# Side-chain replacements in a helical minibinder against a Flavobacterium protein

The starting design is a 67-residue minibinder, two helices joined by a loop. Its target is a T9SS type A sorting domain-containing protein from Flavobacterium sp., and the sequence shown may be a single domain of it. None of these binders has been made or assayed; all structures and binding effects are computed.

Target sequence: PNEPSFGPYSKACTIKTPMQARAIASDVQLEVVNVFEALAYPNPFAENFKLDVKTNSEASIQVRVYDMIGKLVEDKMINASDIQNFELGNQYPSGVYNVIVSQESNTKTLRVIKR

Starting design: SARERLLRLMREQMRSMEQDIRDLQDFERYLREAGAPEDSQREVRNRIAIKQRALARVKRQYAEVAQ

Computed backbone of the complex, before any changes:
């Protein structure tokens, strides 16, 4: 087991050439380029609000809405293709709400105001 | 260089993920102080854990690229 260039458990076995670094970088770029942005509009809202979600994933989007005392008042799973037309908040009492928009491991926290 | 640009993008993503975690932790604290239902608090804690694991993965990948 006396290979002069490296052993089976040494870090030398994992020396990365520029080509290997680029292959790893490509996998990481895919993850880093994962875009997730969310906005609620209008805010404040009188009747209802919508979500503007920018994402490069087609997974379903979970929308959870909490009132001022932390009670869950909405919990929806919405197809990414449908999110732009989905209306929320229609029968909410006036007040402040916290909205958690999630898709896979992505999460944004929004604050909306019902007038 | 392409490698340096990738590392910069990864740092930006990690900062964004860290801010998302802080926002969730702030909301968890708000819920706890408001006496919110335990289900609500647990849901937010679960979301934080998911995001923390995702951030840890990106940090490991950053270290691999930076070698």
């Amino acid at each position: 087991p006396n290979e002069p260039s490296f052993g089976p458990y040494s870090k030398a076995c994992t020396i990365k050439t520029p080509m290997q670094a680029r292959a790893i970088a490509s996998d990481v770029q895919l993850e880093v380029v994962n875009v997730f942005e969310a906005l609620a509009y209008p805010n404040p809202f009188a009747e209802n609000f919508k979500l503007d979600v920018k994402t490069n994933s087609e997974a379903s989007i979970q929308v959870r809405v909490y009132d001022m005392i932390g009670k869950l008042v909405e919990d929806k799973m919405i197809n990414a293709s449908d999110i732009q037309n989905f209306e929320l908040g229609n029968q909410y009492p006036s007040g402040v709400y916290n909205v958690i928009v999630s898709q896979e491991s992505n999460t944004k926290t929004l604050r909306v105001i019902k007038r | 260089s392409a490698r340096e640009r990738l590392l910069r993008l990864m740092r930006e993503q990690m900062r964004s993920m860290e801010q998302d975690i802080r926002d969730l932790q702030d909301f968890e604290r708000y819920l706890r102080e408001a006496g919110a239902p335990e289900d609500s608090q647990r849901e937010v804690r679960n979301r934080i854990a998911i995001k923390q694991r995702a951030l840890a993965r990106v940090k490991r990948q950053y270290a691999e690229v930076a070698q």

Target residues are labelled as such throughout; all others belong to the binder. On the first helix, F27 lies against target Y66, N98 and I100, L24 meets target T107, and D20 forms a salt bridge with target K108. Around the binder's turn, Y30, L31, A36 and S40 hold the target loop containing M68 and G70. The second helix presents E43 to target R64 and Y66, while at the far end M10 and Q61 rest on a target helix at V28.

Each mutant is compared with the parent sequence, the best design up to that point. Replacements are carried forward only where stated.

## R47D

The modelled interface improves. R47, on the second helix, lies against target S102 and T107 and hydrogen-bonds to target T107 and the backbone of target E104. Aspartate trades these contacts for a salt bridge with target R64. Pairing opposite charges plausibly outweighs the lost hydrogen bonds in this setting, and D47 enters the parent sequence.

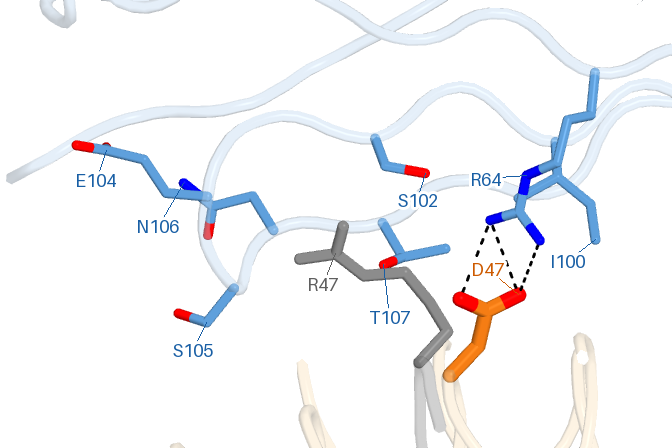
R47D near target R64, S102, E104 and T107, with the old side chain gray, the new one orange and target residues blue. The close-ups each come from a single predicted structure, whose polar contacts are dashed; the discussion ignores those that don't recur across predictions.

## P37S

Predicted affinity falls sharply. The loop proline rests against target K71, whereas serine finds no lasting partner, and S40 loses its hydrogen bond to the backbone of target G70. Proline restricts backbone motion, so it may hold the turn in a shape that positions S40.

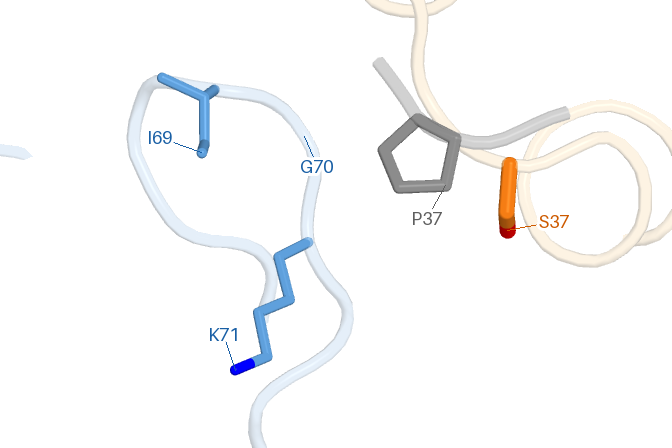
P37S beside target I69, G70 and K71.

## D20R+D47I

This pair is predicted to be severely damaging. In the parent sequence, D20 pairs with target K108 and D47 with target R64; the mutant cannot be placed reliably on the target, so its contacts are unknown. Removing both acids and bringing a positive charge toward a lysine is a likely cause, though the two replacements cannot be judged separately.

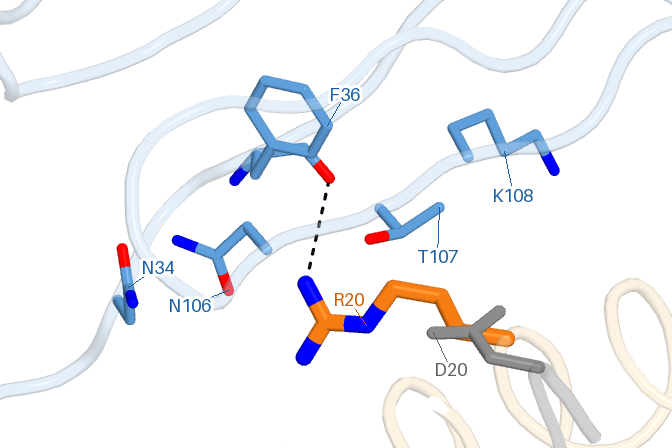
D20R with target N34, F36, T107 and K108.

## E18R

The replacement is predicted to be tolerated, with no clear gain. Neither glutamate nor arginine at this first-helix position keeps contact with the target, which probably explains why a full charge reversal matters so little.

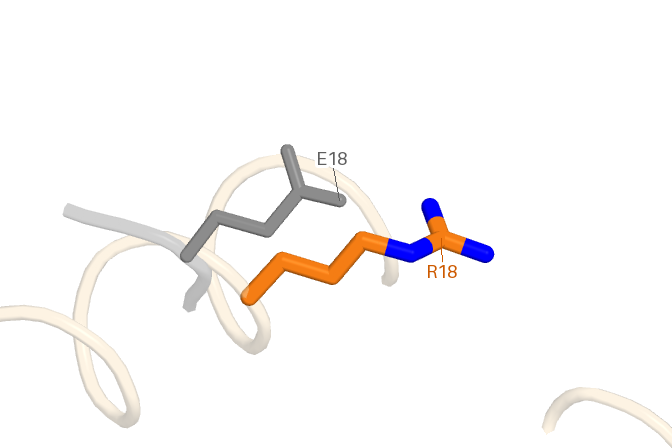
E18R, with no target residue near enough to be drawn.

## Y30W

The modelled interface deteriorates markedly. Y30, late in the first helix, touches target M68 and hydrogen-bonds to its backbone. Tryptophan keeps the packing but loses the bond. In addition, P37 leaves target K71, and E43 comes close to the like charge of target D75. A larger ring appears to be a poor substitute for tyrosine's hydroxyl.

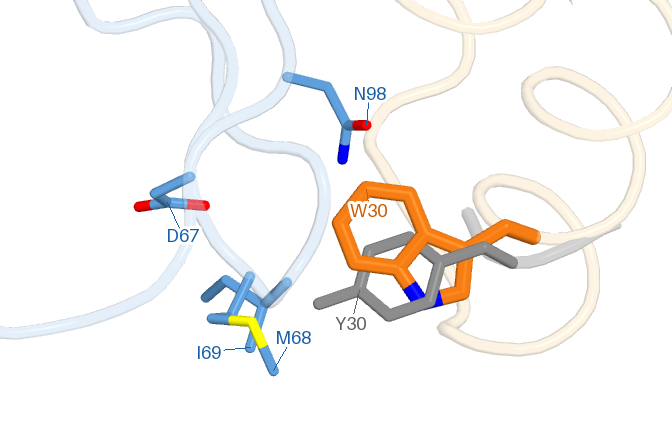
Y30W among target D67, M68, I69 and N98.

## D23N

This mutant is far inferior by the score. Aspartate and asparagine both merely graze target T109 from the first helix, and the one contact lost is the distant one between P37 and target K71. The negative charge may matter, but the contacts do not explain so large an effect.

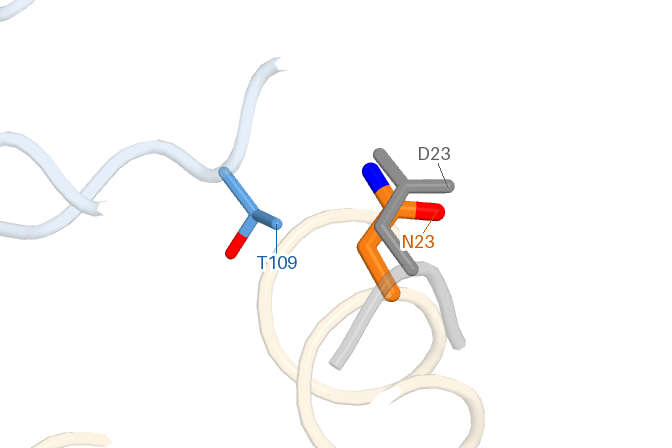
D23N next to target T109.

## A36L

Leucine is predicted to destabilize the complex strongly. A36 in the loop fits against target G70, while the longer side chain reaches target I69 instead. L31 loses target G70, P37 moves from target K71 to G70, and V58 gains target V32. A glycine allows a very close approach, and extra bulk probably disturbs that fit.

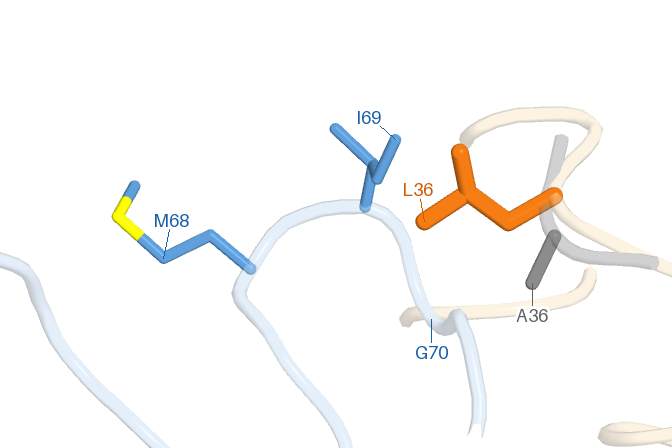
A36L against target M68, I69 and G70.

## P37E+V65L

Predicted affinity falls. Glutamate gives up the proline's contact with target K71, and near the end of the second helix leucine meets target A25 where valine meets target V28. The whole binder also shifts on the target. The result agrees with a preference for proline in the turn, but either replacement could be responsible.

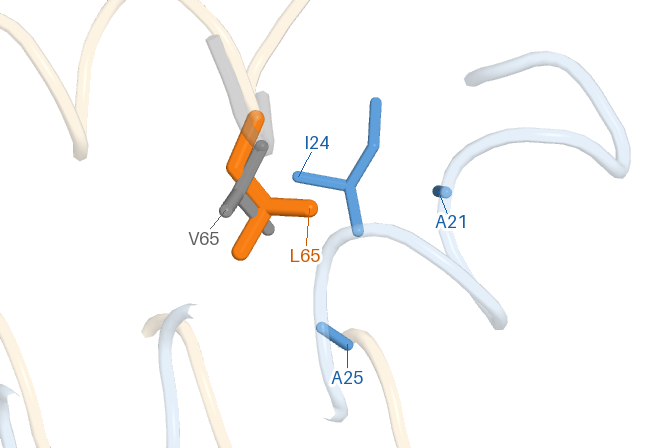
V65L near target A21, I24 and A25, with the old binder superimposed on the new pose.

## Q13H

Predicted affinity is essentially unchanged. Q13 on the first helix only brushes target V32 and N34, and histidine settles more fully against that valine. The closer packing brings no evident benefit, and Q13 stays.

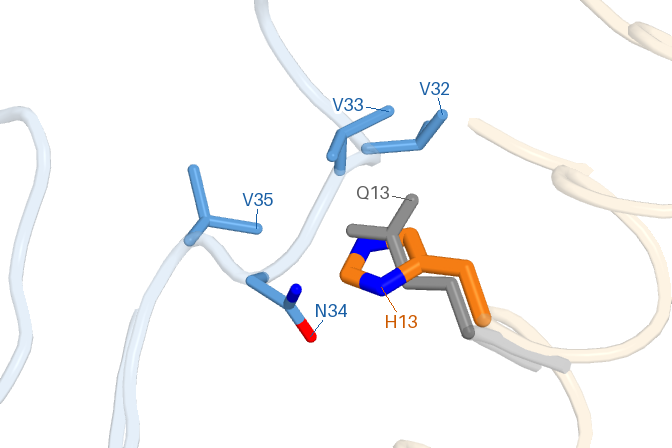
Q13H alongside target V32, V33, N34 and V35.

## E43L

The replacement is predicted to be highly damaging. E43 on the second helix hydrogen-bonds to target Y66. Leucine cannot do so and leans on target R64 instead, while P37 loses target K71. A site bordered by a hydroxyl and a positive charge seems to suit a carboxylate better than a hydrocarbon.

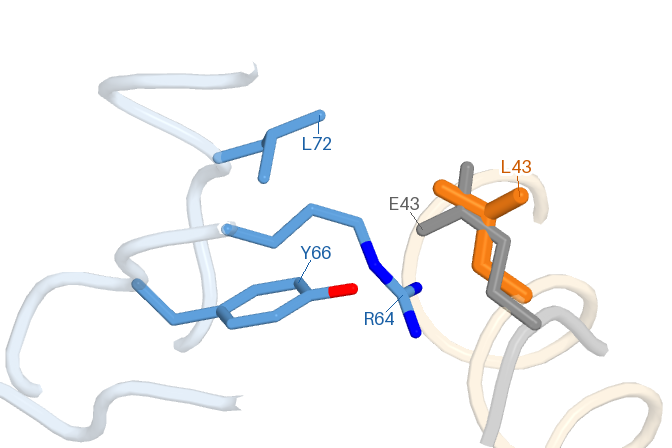
E43L with target R64, Y66 and L72.

## Q67M

The mutant is level with the parent sequence by the score. This is the binder's last residue, and neither side chain engages the target steadily, so the added hydrophobic surface presumably goes unused.

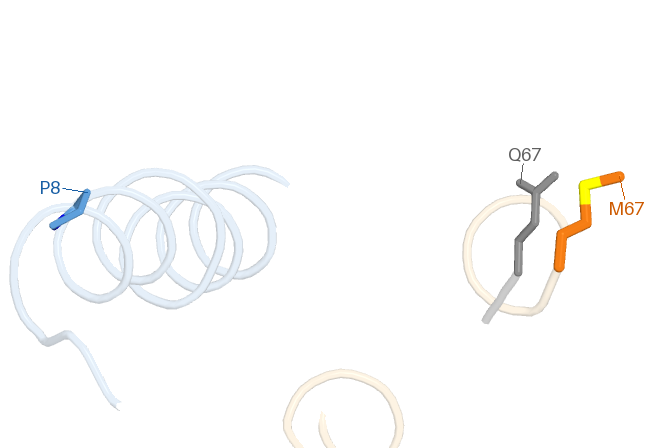
Q67M with target P8.

## A34I+E64A

Together these replacements are predicted to stabilize the complex. Neither original residue has a steady target contact. I34, at the end of the first helix, now reaches target I69, while A64 on the second helix lightly touches target A21 and I24. The new hydrophobic pairing is an attractive explanation, though removing the glutamate may also contribute.

The gain comes even though L31 leaves target G70 and P37 leaves target K71, so losing the latter contact is unlikely by itself to explain the earlier declines. Both replacements join the parent sequence.

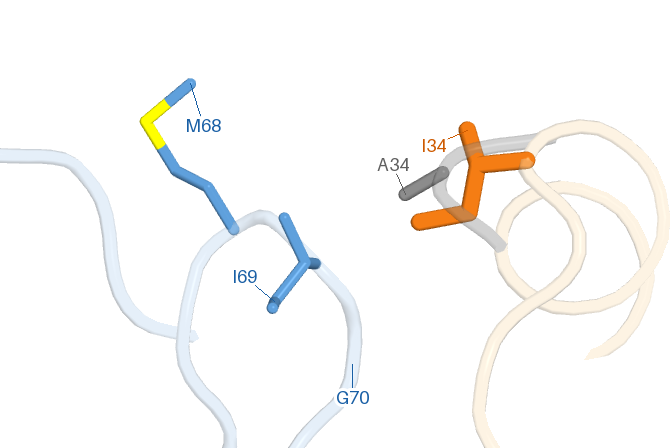
A34I beside target M68, I69 and G70.

## A2F

Phenylalanine is predicted to be tolerated, without advantage. At the start of the first helix it reaches target A25 and Q29, which alanine does not, but L6 loses its own contact with target Q29. The gain and the loss may simply cancel.

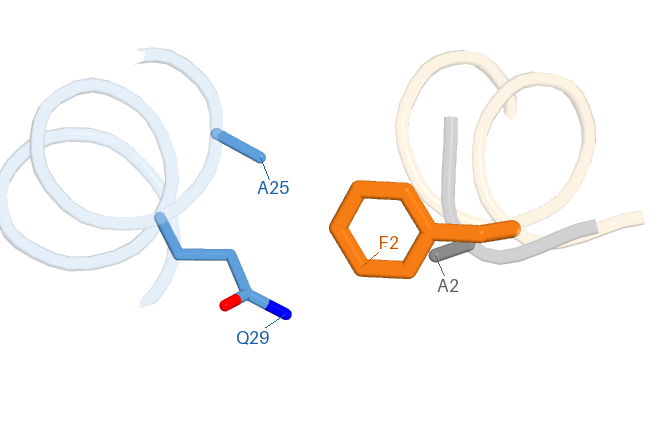
A2F near target A25 and Q29.

## E43L with I34 and A64 present

The modelled interface again deteriorates greatly. The hydrogen bond to target Y66 disappears, and this time leucine makes only glancing contact with target R64, Y66 and L72. The same outcome in two backgrounds strengthens the inference that this position needs a polar group.

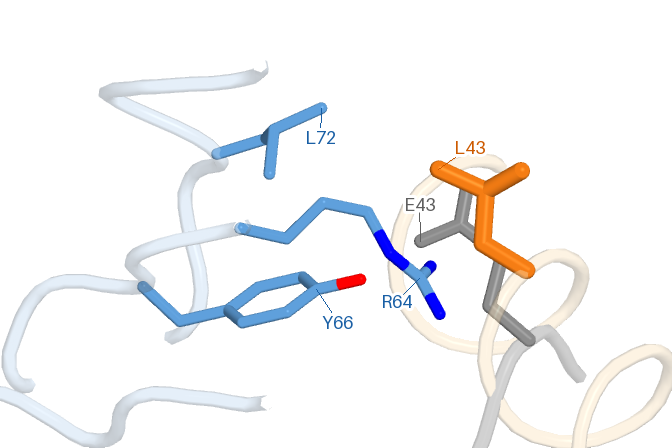
E43L among target R64, Y66 and L72.

## K51A

Predicted affinity rises. K51 on the second helix hydrogen-bonds to the backbone of target S105, a residue that alanine scarcely reaches. Elsewhere, S16 gains a hydrogen bond to target K108 and Q61 comes against target V32. Trimming the lysine may let the helices settle better, or may remove an unfavorable positive charge. A51 is carried forward.

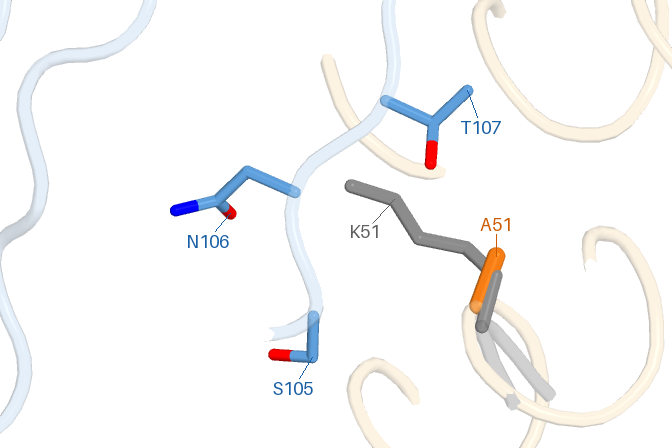
K51A next to target S105, N106 and T107.

## E12R+D47R

The pair is predicted to be about neutral. Position 12 on the first helix has no steady partner before or after. R47 gives up the salt bridge with target R64 but hydrogen-bonds to target S102 and T107 and to the backbone of target E104 and N106, while E43 now lies against target R64.

These contacts may compensate for the lost bridge, suggesting that aspartate's earlier advantage depends on its surroundings, although an effect of E12R cannot be excluded. The parent sequence keeps E12 and D47.

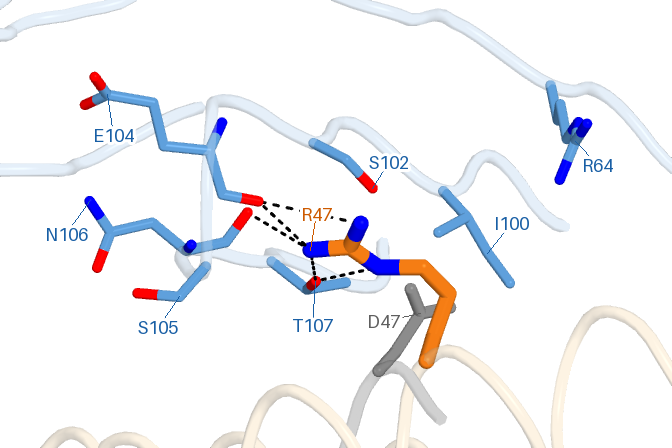
D47R with target R64, S102, E104, N106 and T107.

## L24A+A36V

Predicted affinity falls steeply. Shortening L24 on the first helix removes its packing against target T107 and leaves only a faint touch on target T109. V36 still meets target G70, but S40 loses both target Y66 and its bond to the target G70 backbone, and S16 loses target K108. A gap at position 24, crowding at position 36, or both could account for this.

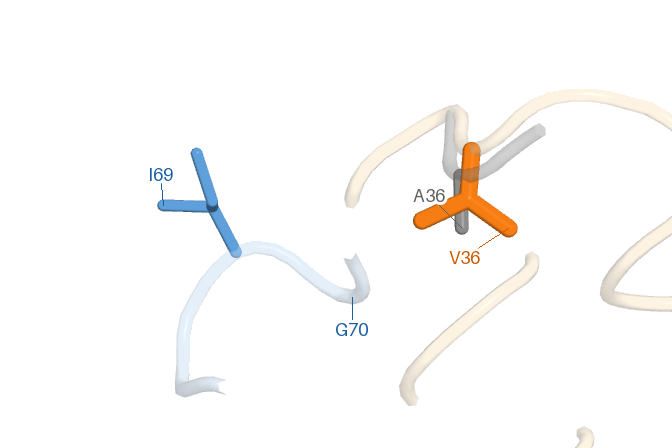
A36V beside target I69 and G70, with the old binder superimposed on the new pose.

## R5L

The modelled interface is about as good as before. R5, early in the first helix, just skims target Q29; leucine makes no lasting contact, and L6 also parts from that glutamine. This edge of the interface seems to contribute little.

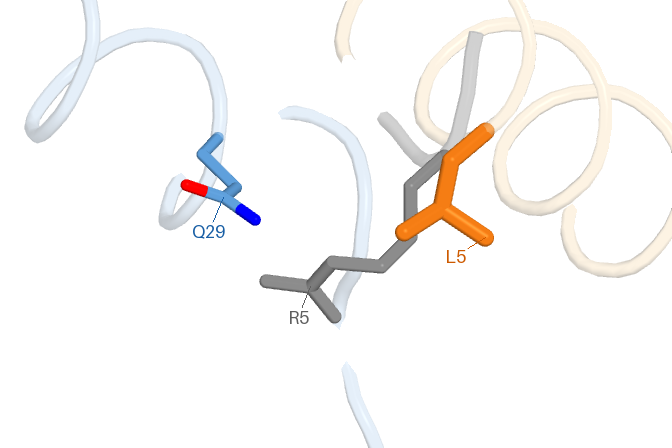
R5L near target Q29.

## The final design and the target's preferences

The best design carries R47D+A34I+E64A+K51A. It is far superior to the starting design by the score, and its interface is predicted with confidence.

Final design: SARERLLRLMREQMRSMEQDIRDLQDFERYLREIGAPEDSQREVRNDIAIAQRALARVKRQYAAVAQ

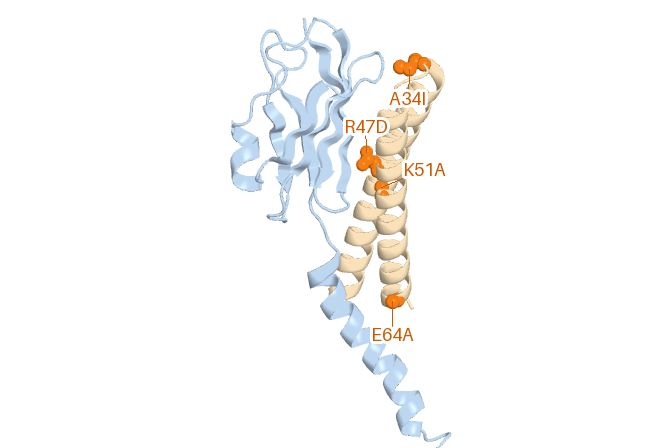
The final complex, with the target pale blue, the binder pale orange and side chains that differ from the start as orange spheres.

The predictions favor a binder that covers the target's strands with nonpolar side chains and meets their basic residues with acids. F27, never replaced here, lies on target Y66, N98 and I100, and L24 on target T107. D20 pairs with target K108 and D47 with target R64, although a hydrogen-bonding arginine can also serve at position 47. Alanine is preferred to lysine at position 51. Glutamate is strongly preferred to leucine at position 43, even though E43 is not among the final design's steady contacts, and aspartate to asparagine at position 23, for reasons that remain unclear.

At the target loop from M68 to G70, the predictions favor a precise fit: tyrosine at position 30 and serine at 40 to bond to the target backbone, a small residue at 36 and proline at 37. Isoleucine at 34 adds a hydrophobic contact with target I69 and is favored in combination with A64. The target segment from V28 to V33 is covered by L6, L9, M10, Q13 and Q61, and the nearby replacements at positions 2, 5 and 13 make little predicted difference. The changes to avoid are added bulk at positions 30 and 36, loss of the turn's proline, loss of the acid at 23 or 43, and removal of both salt bridges at once.